# A nanobody against a Thalassospira stress responsive protein

The target is a stress responsive protein from Thalassospira, possibly a single domain of it.

Target sequence: MIRHIVLLQIPSYTDPAEVETMIRQLEQAALAVPGALAFCGGAKLPGSGLSQGFTHAVNIDFVDEAARDTYLAELDRDRVGGRLSEMTEGGLGGILIMNINIDNISAPQKGTVKKPQLRWE

Starting nanobody, numbered sequentially along the chain: EVQLAESGGGLVEPGGSLRLSCAASGRSFSDLEMGWGRQAPGKQRELVATITGRGKTNYVDSVKGRFTISRDNAKNTVYLQMNSLKPEDTAVYYCNAMSLGSGGGIAQSWGQGTQVTVSS

The predicted pose of the binder on its target:
């Protein structure tokens, strides 16, 4: 499994509706790809430090590299990279892309079968 | 593939002006983000100005208000108007073309460079 991570530097003067429309376009492109497993995207939470000027993120999980490459080919055909860079601070310099393998995701161990006792107030 | 050819460099006095031009060929010019980088002797190349296909510009702080990047998509040409030139602007100036590559990285092409010298 591949996690495709995109970070965006969007200027504060940008219309939030315009950003939302772009994120939905990325989502629609992902949903059209066989082997796209999950999509999420949005603005960073308030108060986040060490953001390096990045304001938004999009994450897409793919079953394999072939599914990710199909998605990227669709974006390239539709010239999405150019449209995305029109919205960012610094053009293409405002886009950070990272792909990682997530076949060995760690998860917390599930709790036991009984839940804690109910609390009454 | 993109090929880039710069022109318009030269010697100018402090406070003077120059206009650099860069002709692009090969790939569709309007799909490319264009830019200008510079490299002084013994220093790393720094990108100083960029312009998106639709004309959105960005500058580093050291050149804001003095340099203006522009493009003519009909002529496949990008320009850098440099005003109020300072000795510290002395460098080889390189045209840059950028696009999103097929692997999700940024594909870049650079020209051969044109010398700009600011000296009295």
């Amino acid at each position: 499994m591949i996690r495709h991570i995109v970070l965006l530097q969007i200027p504060s003067y940008t219309d939030p509706a315009e950003v939302e429309t772009m994120i939905r376009q990325l989502e629609q492109a992902a949903l059209a790809v066989p082997g796209a497993l999950a999509f999420c995207g949005g603005a960073k939470l308030p108060g986040s430090g060490l953001s390096q000027g990045f304001t938004h993120a999009v994450n897409i999980d793919f079953v394999d590299e072939a599914a990710r490459d199909t998605y990227l080919a669709e974006l390239d055909r539709d010239r999405v990279g150019g449209r995305l860079s029109e919205m960012t601070e610094g053009g293409l310099g405002g886009i950070l892309i990272m792909n990682i393998n997530i076949d060995n995701i760690s998860a917390p161990q599930k709790g036991t079968v009984k839940k804690p006792q109910l609390r009454w107030e | 593939e993109v090929q880039l050819a710069e022109s318009g460099g030269g010697l100018v006095e402090p406070g003077g002006s120059l206009r650099l031009s860069c002709a692009a060929s090969g790939r569709s010019f309007s799909d490319l983000e264009m830019g200008w980088g510079r490299q002084a002797p013994g220093k790393q190349r720094e990108l100083v100005a960029t312009i998106t296909g639709r004309g959105k510009t960005n500058y580093v702080d050291s050149v804001k208000g003095r340099f203006t990047i522009s493009r003519d998509n009909a002529k496949n040409t990008v320009y850098l108007q440099m005003n109020s030139l300072k000795p510290e602007d002395t460098a080889v100036y390189y045209c840059n073309a950028m696009s999103l590559g097929s692997g999700g990285g940024i594909a870049q092409s650079w020209g051969q460079g044109t010398q700009v010298t600011v000296s009295s």

Nothing here is measured in a lab: the structures and the effect of each edit are computed predictions.

## The loops facing Glu86, Leu92 and Asp76

The first round puts serine in place of the binder's Thr52 (CDR2) and arginine in place of Ser102 (CDR3), for a predicted loss. In the parent sequence, Thr52 hydrogen-bonds to and rests against the target's Glu86, while Ser102 grazes its Leu72. The variant has no reliable pose, so either the missing methyl group or the bulky new charge could be responsible.

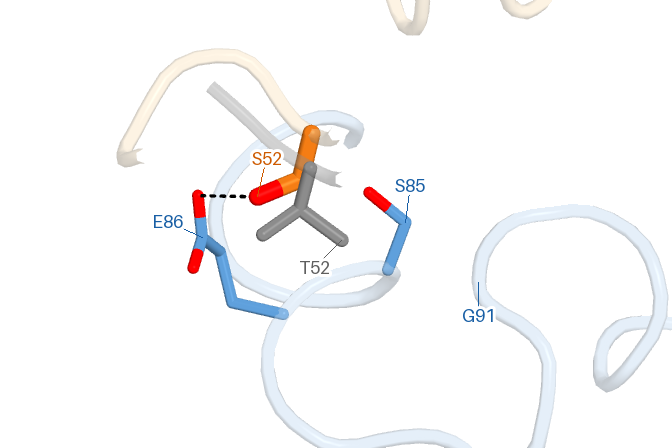
Serine in place of Thr52 near Ser85, Glu86 and Gly91, with the old side chain gray, the new one orange and target residues blue. Throughout, dashed lines are the polar contacts of just the one model drawn; the discussion ignores those that don't recur across predictions.

With isoleucine in place of Met98 in CDR3, the modelled interface deteriorates. Methionine only brushes the target's Leu92, and the variant cannot be placed with confidence. Isoleucine is also hydrophobic, so its stiffer, branched shape may be the problem.

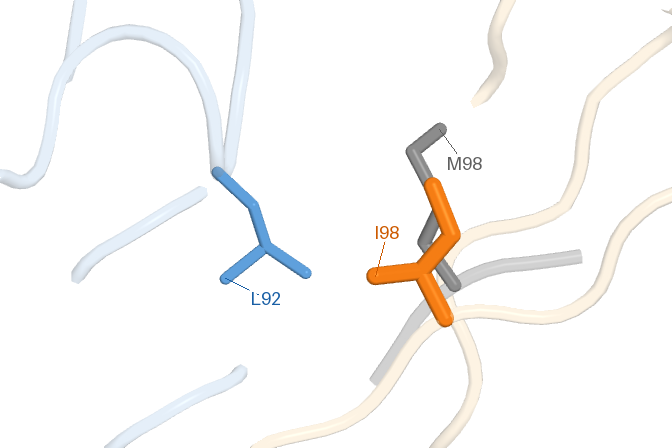
Isoleucine in place of Met98, beside the target's Leu92.

Histidine in place of Arg27 in CDR1 is predicted to be tolerated, with no clear change. Arginine makes only marginal contact with the target's Asp76 at this stage, and histidine makes no lasting contact, so little is given up. The parent sequence stays.

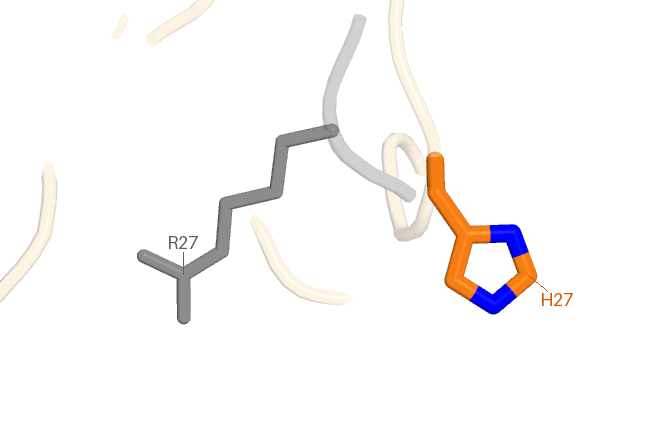
Histidine in place of Arg27, with the old binder laid onto the new pose and no target residue close enough to draw.

A variant with tyrosine in place of each of Asp31, Thr52 and Asn58 is predicted to bind worse. In the parent sequence, Asp31 forms a salt bridge with the target's Arg79, Thr52 hydrogen-bonds to Glu86, and Asn58 to the backbone of Gly90. No dependable pose remains. Large rings may fit these compact polar sites poorly, but the three effects cannot be separated.

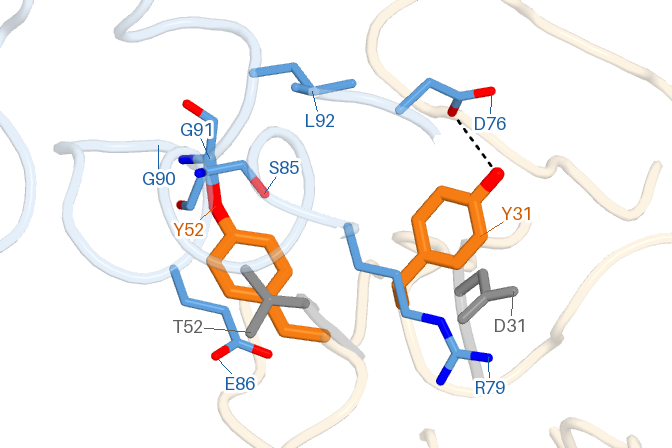
Tyrosine in place of Thr52 and Asp31, with target residues including Arg79, Glu86 and Leu92.

Isoleucine in place of Leu100 in CDR3 brings a predicted gain. Leucine skims the target's Asp76, Gly81, Leu92 and Ile97, whereas isoleucine settles against Leu92 and Ile97. The binder's Arg27 also gains a salt bridge with Asp76. Moving the side chain's branch point seems to seat the loop better on this hydrophobic patch. The variant becomes the parent sequence.

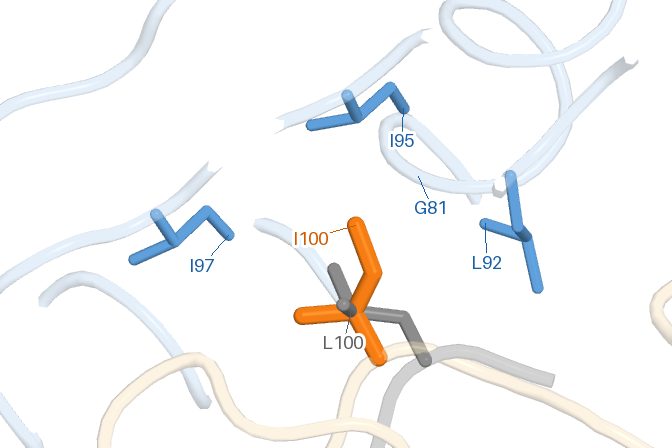
Isoleucine in place of Leu100, among the target's Gly81, Leu92, Ile95 and Ile97.

## CDR2 and CDR3, from Glu86 to Leu92

The next round, with alanine in place of Arg54 and aspartate in place of Asn58, leaves predicted binding about level and is not kept. Position 54 hydrogen-bonds to the target's Glu86 through its backbone, which alanine does equally well. Aspartate lies against Gly90 as asparagine does, though the binder's Ile100 loses its packing with Ile97.

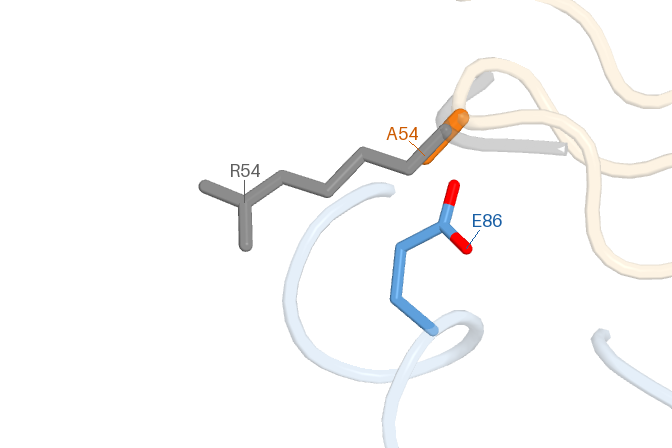
Alanine in place of Arg54, next to the target's Glu86.

A large predicted loss follows from leucine in place of Thr52 together with methionine in place of Gly101. Leucine lacks the hydroxyl that threonine offers the target's Glu86, and methionine adds bulk where glycine just reaches Leu72. Either could be disruptive, and the variant's pose is too uncertain to say which.

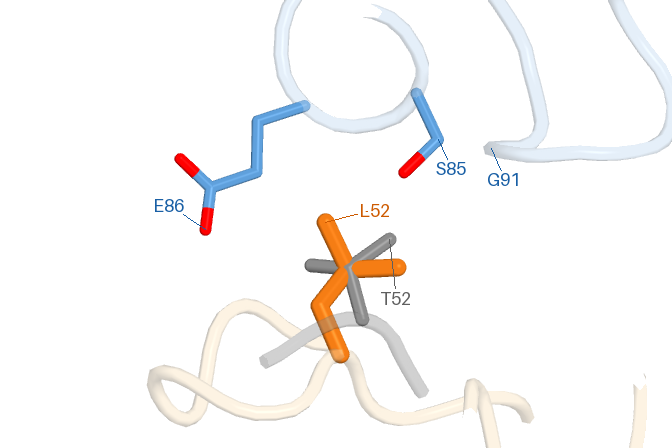
Leucine in place of Thr52, near the target's Ser85, Glu86 and Gly91.

With leucine in place of Ile106 in CDR3, the nanobody is expected to be a stronger binder. Isoleucine sits against the target's Leu92, and leucine touches it only lightly, so the contacts do not explain the result. Leu106 joins the parent sequence.

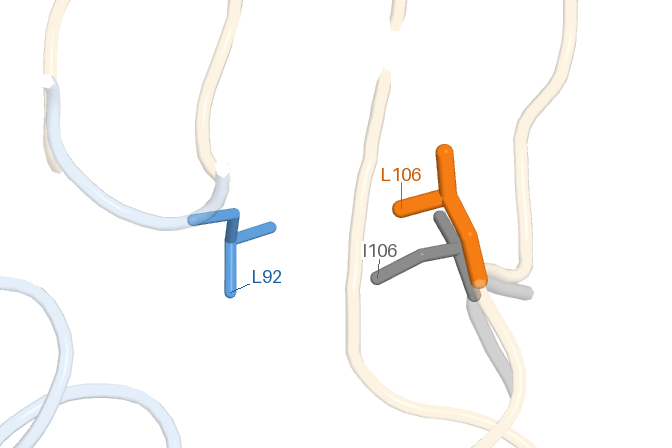
Leucine in place of Ile106, beside the target's Leu92.

Arginine in place of Lys56 in CDR2 makes no clear predicted difference. Both hydrogen-bond to the target backbone at Ser85, Glu86 and Thr88, although arginine gives up lysine's packing against Glu86. Either long, positive donor appears to suit these carbonyls, and the parent sequence retains lysine.

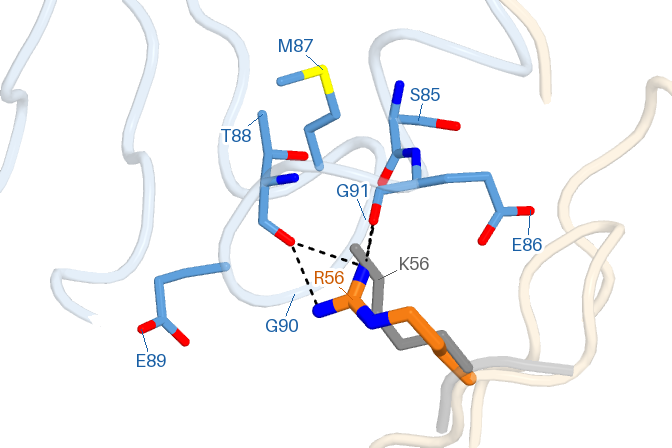
Arginine in place of Lys56, along the target's Ser85 to Gly91.

The modelled interface deteriorates sharply with methionine in place of Glu33 and asparagine in place of Gly53. Glu33 lies against the target's Gly91 and Leu92 and hydrogen-bonds to the Leu92 backbone, while Gly53 bonds to Glu86 through its own backbone. The variant has no trustworthy pose. Methionine cannot replace the carboxylate's bond, and asparagine may crowd the turn, but neither is tested alone.

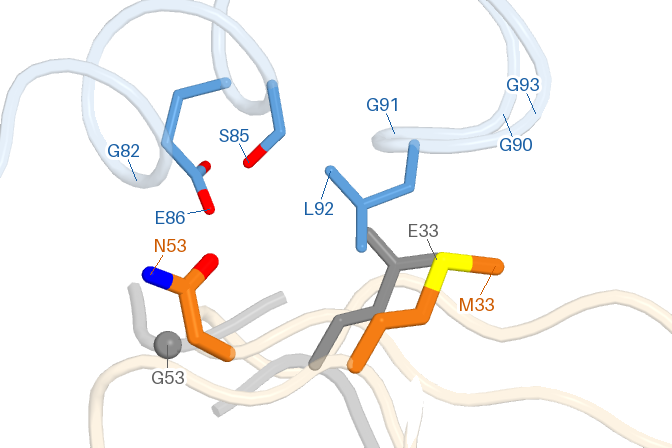
Methionine in place of Glu33 and asparagine in place of Gly53, with target residues including Glu86, Gly91 and Leu92.

## The surface around Leu92 and Asp76

Aspartate in place of Met98 is predicted to be damaging. Both side chains only brush the target's Leu92, so the contacts reveal little. Like the earlier isoleucine, aspartate branches close to the backbone, which may suit this position less than a long, flexible chain.

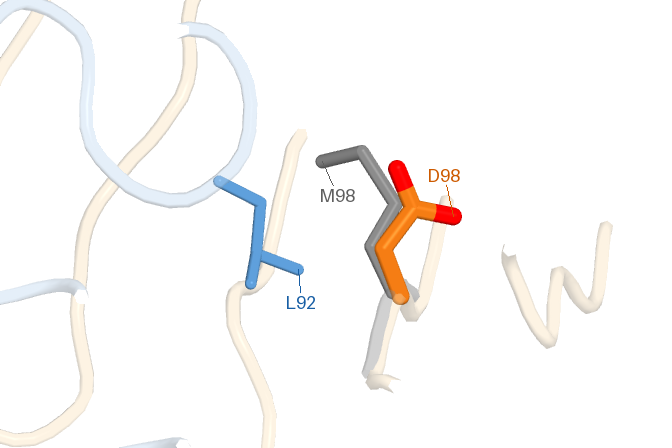
Aspartate in place of Met98, beside the target's Leu92.

Combining alanine in place of Thr57 with arginine in place of Ser99 is predicted to be advantageous. The binder's Ser99 merely grazes the target's Leu92, whereas arginine reaches Asp76 and forms a salt bridge. Position 57 has no stable contact in either form. The charge pair is a plausible cause, though it is not isolated, and both edits enter the parent sequence.

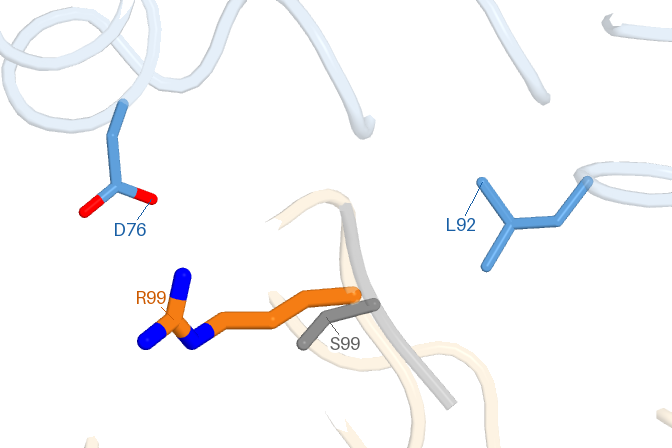
Arginine in place of Ser99, with the target's Asp76 and Leu92.

Predicted binding holds steady with arginine in place of Met98 and glycine in place of Ser102, and neither is adopted. Arg98 brushes the target's Leu92 as methionine does, consistent with a preference for long chains, and position 102 makes no lasting contact either way. The binder loses the Arg99 bridge to Asp76 and Glu33's packing against Gly91, suggesting that neither is indispensable.

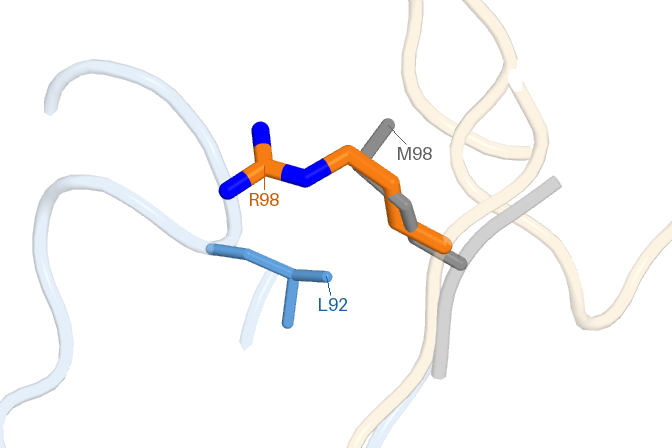
Arginine in place of Met98, beside the target's Leu92.

With asparagine in place of Thr52, leucine in place of Arg99 and aspartate in place of Gly103, the nanobody is expected to be a much weaker binder. The edited residues had supplied, respectively, a hydrogen bond to the target's Glu86, the salt bridge to its Asp76 and a backbone hydrogen bond to its Asn99. No credible pose emerges. Aspartate near the target's Asp69 might add repulsion, but the causes are entangled.

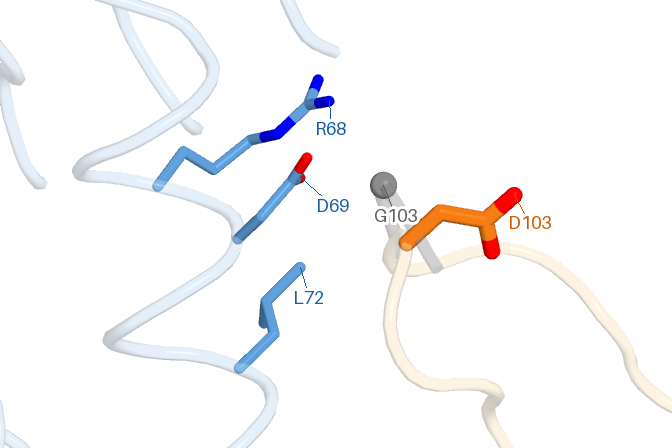
Aspartate in place of Gly103, near the target's Arg68, Asp69 and Leu72.

## The Ser85 to Leu92 stretch and the CDR3 tip

Leucine in place of Arg54 is predicted to be neutral, and the parent sequence stands. The backbone hydrogen bond and the packing against the target's Glu86 both persist. As with alanine, this suggests that position 54 works largely through its main chain and needs no positive charge.

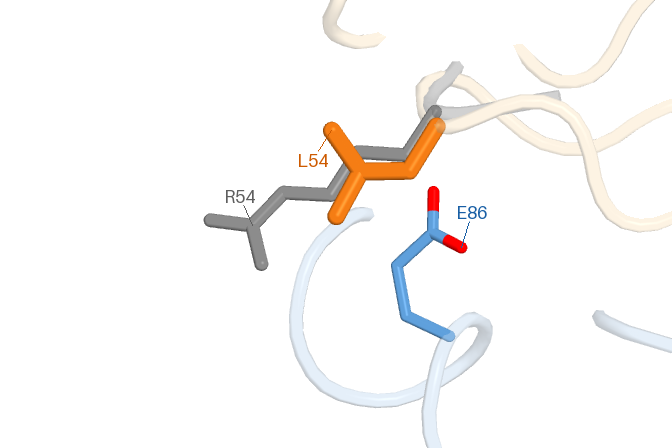
Leucine in place of Arg54, next to the target's Glu86.

Asparagine in place of Arg27, paired with threonine in place of Glu33, is predicted to bind far worse. Asn27 loses the salt bridge to the target's Asp76. Thr33 still touches Leu92 but, probably because it is shorter, misses that residue's backbone and Gly91. In CDR3, Ile100 gains contact with the target's Ile95 and Ser102 a backbone bond to Asp76, while Gly103 releases Asn99. These shifts evidently do not compensate.

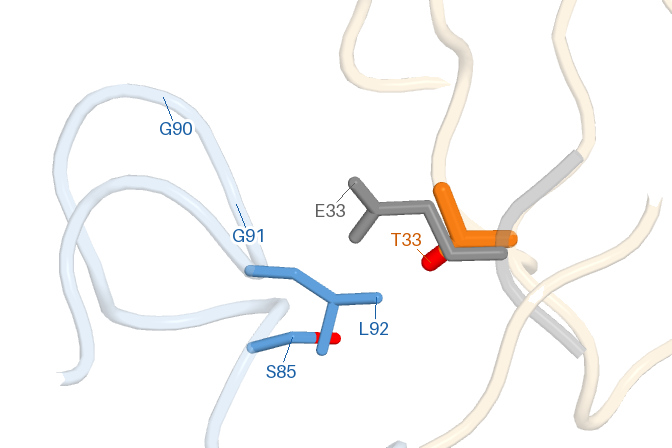
Threonine in place of Glu33, with the target's Ser85, Gly90, Gly91 and Leu92.

Histidine in place of both Lys56 and Gly103, with isoleucine in place of Gly104, gives a large predicted loss. His56 keeps none of lysine's bonds to the target's Ser85, Glu86 and Thr88, and His103 drops the backbone bond to its Asn99. Ile104 skims Leu72 but no longer Ile97. The binder's Ile100 shifts from Ile97 to Gly81, and Ser102 meets Ala73. Shorter reach at 56 and a stiffer CDR3 tip could both contribute.

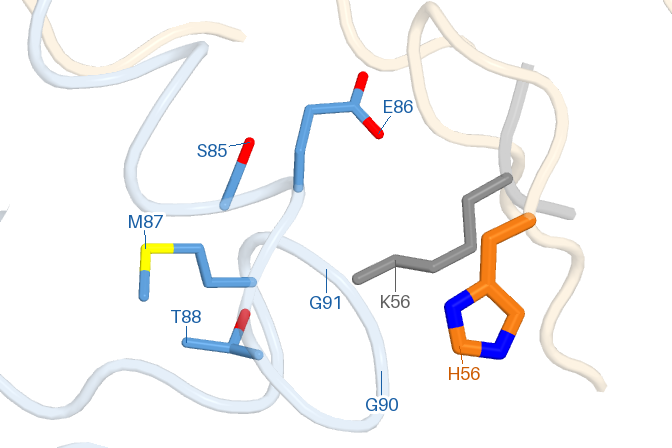
Histidine in place of Lys56, facing the target's Ser85 to Thr88, Gly90 and Gly91.

With leucine in place of Arg54, arginine in place of Lys56 and glycine in place of Ser102, the modelled interface improves. Leu54 preserves the contacts with the target's Glu86, and Arg56 adds a salt bridge to it while keeping the backbone bonds. Gly102 now brushes Asp69 and Leu72. The binder's Met98 packs against Leu92, Ile100 trades Ile97 for Gly81, and Gly104 takes over the bond to the target's Asn99. Each edit appeared earlier in a neutral round, so the benefit may depend on their combination. All three are kept.

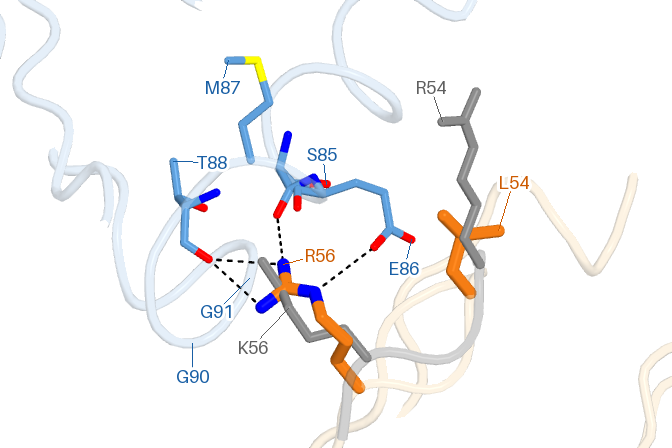
Arginine in place of Lys56 and leucine in place of Arg54, with target residues including Ser85, Glu86 and Thr88.

## What the target asks of a binder

The best design carries Leu54, Arg56, Ala57, Arg99, Ile100, Gly102 and Leu106. It has a confidently modelled interface and is predicted to bind far better than the starting nanobody.

Final sequence: EVQLAESGGGLVEPGGSLRLSCAASGRSFSDLEMGWGRQAPGKQRELVATITGLGRANYVDSVKGRFTISRDNAKNTVYLQMNSLKPEDTAVYYCNAMRIGGGGGLAQSWGQGTQVTVSS

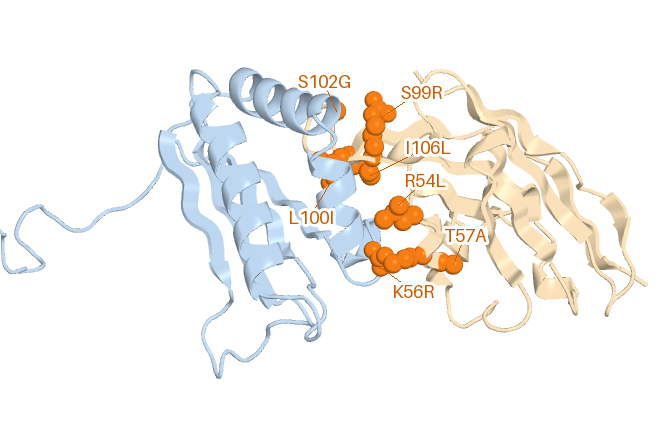
The whole final complex, with the target pale blue, the binder pale orange and side chains that differ from the start as orange spheres.

Around the target's Glu86, the predictions favor hydrogen-bond donors: the binder's Thr52 hydroxyl, the backbone of Gly53 and position 54, and a long positive side chain at 56. Position 54 accepts varied side chains, and 58 accepts asparagine or aspartate against Gly90.

At the target's Leu92, they favor Glu33 reaching the backbone, a long flexible chain at 98 and isoleucine at 100. Leucine is preferred at 106, for reasons the contacts leave unclear. Complementary charges complete the interface, with the binder's Asp31 facing Arg79 and its Arg27 and Arg99 facing Asp76. A glycine-rich CDR3 tip supplies a backbone bond to the target's Asn99.

The predictions argue against isoleucine or aspartate at 98. They also discourage replacing Glu33 or Thr52, putting histidine at 56, or adding side chains at Gly53, Gly101, Gly103 and Gly104, although that evidence comes only from combined edits.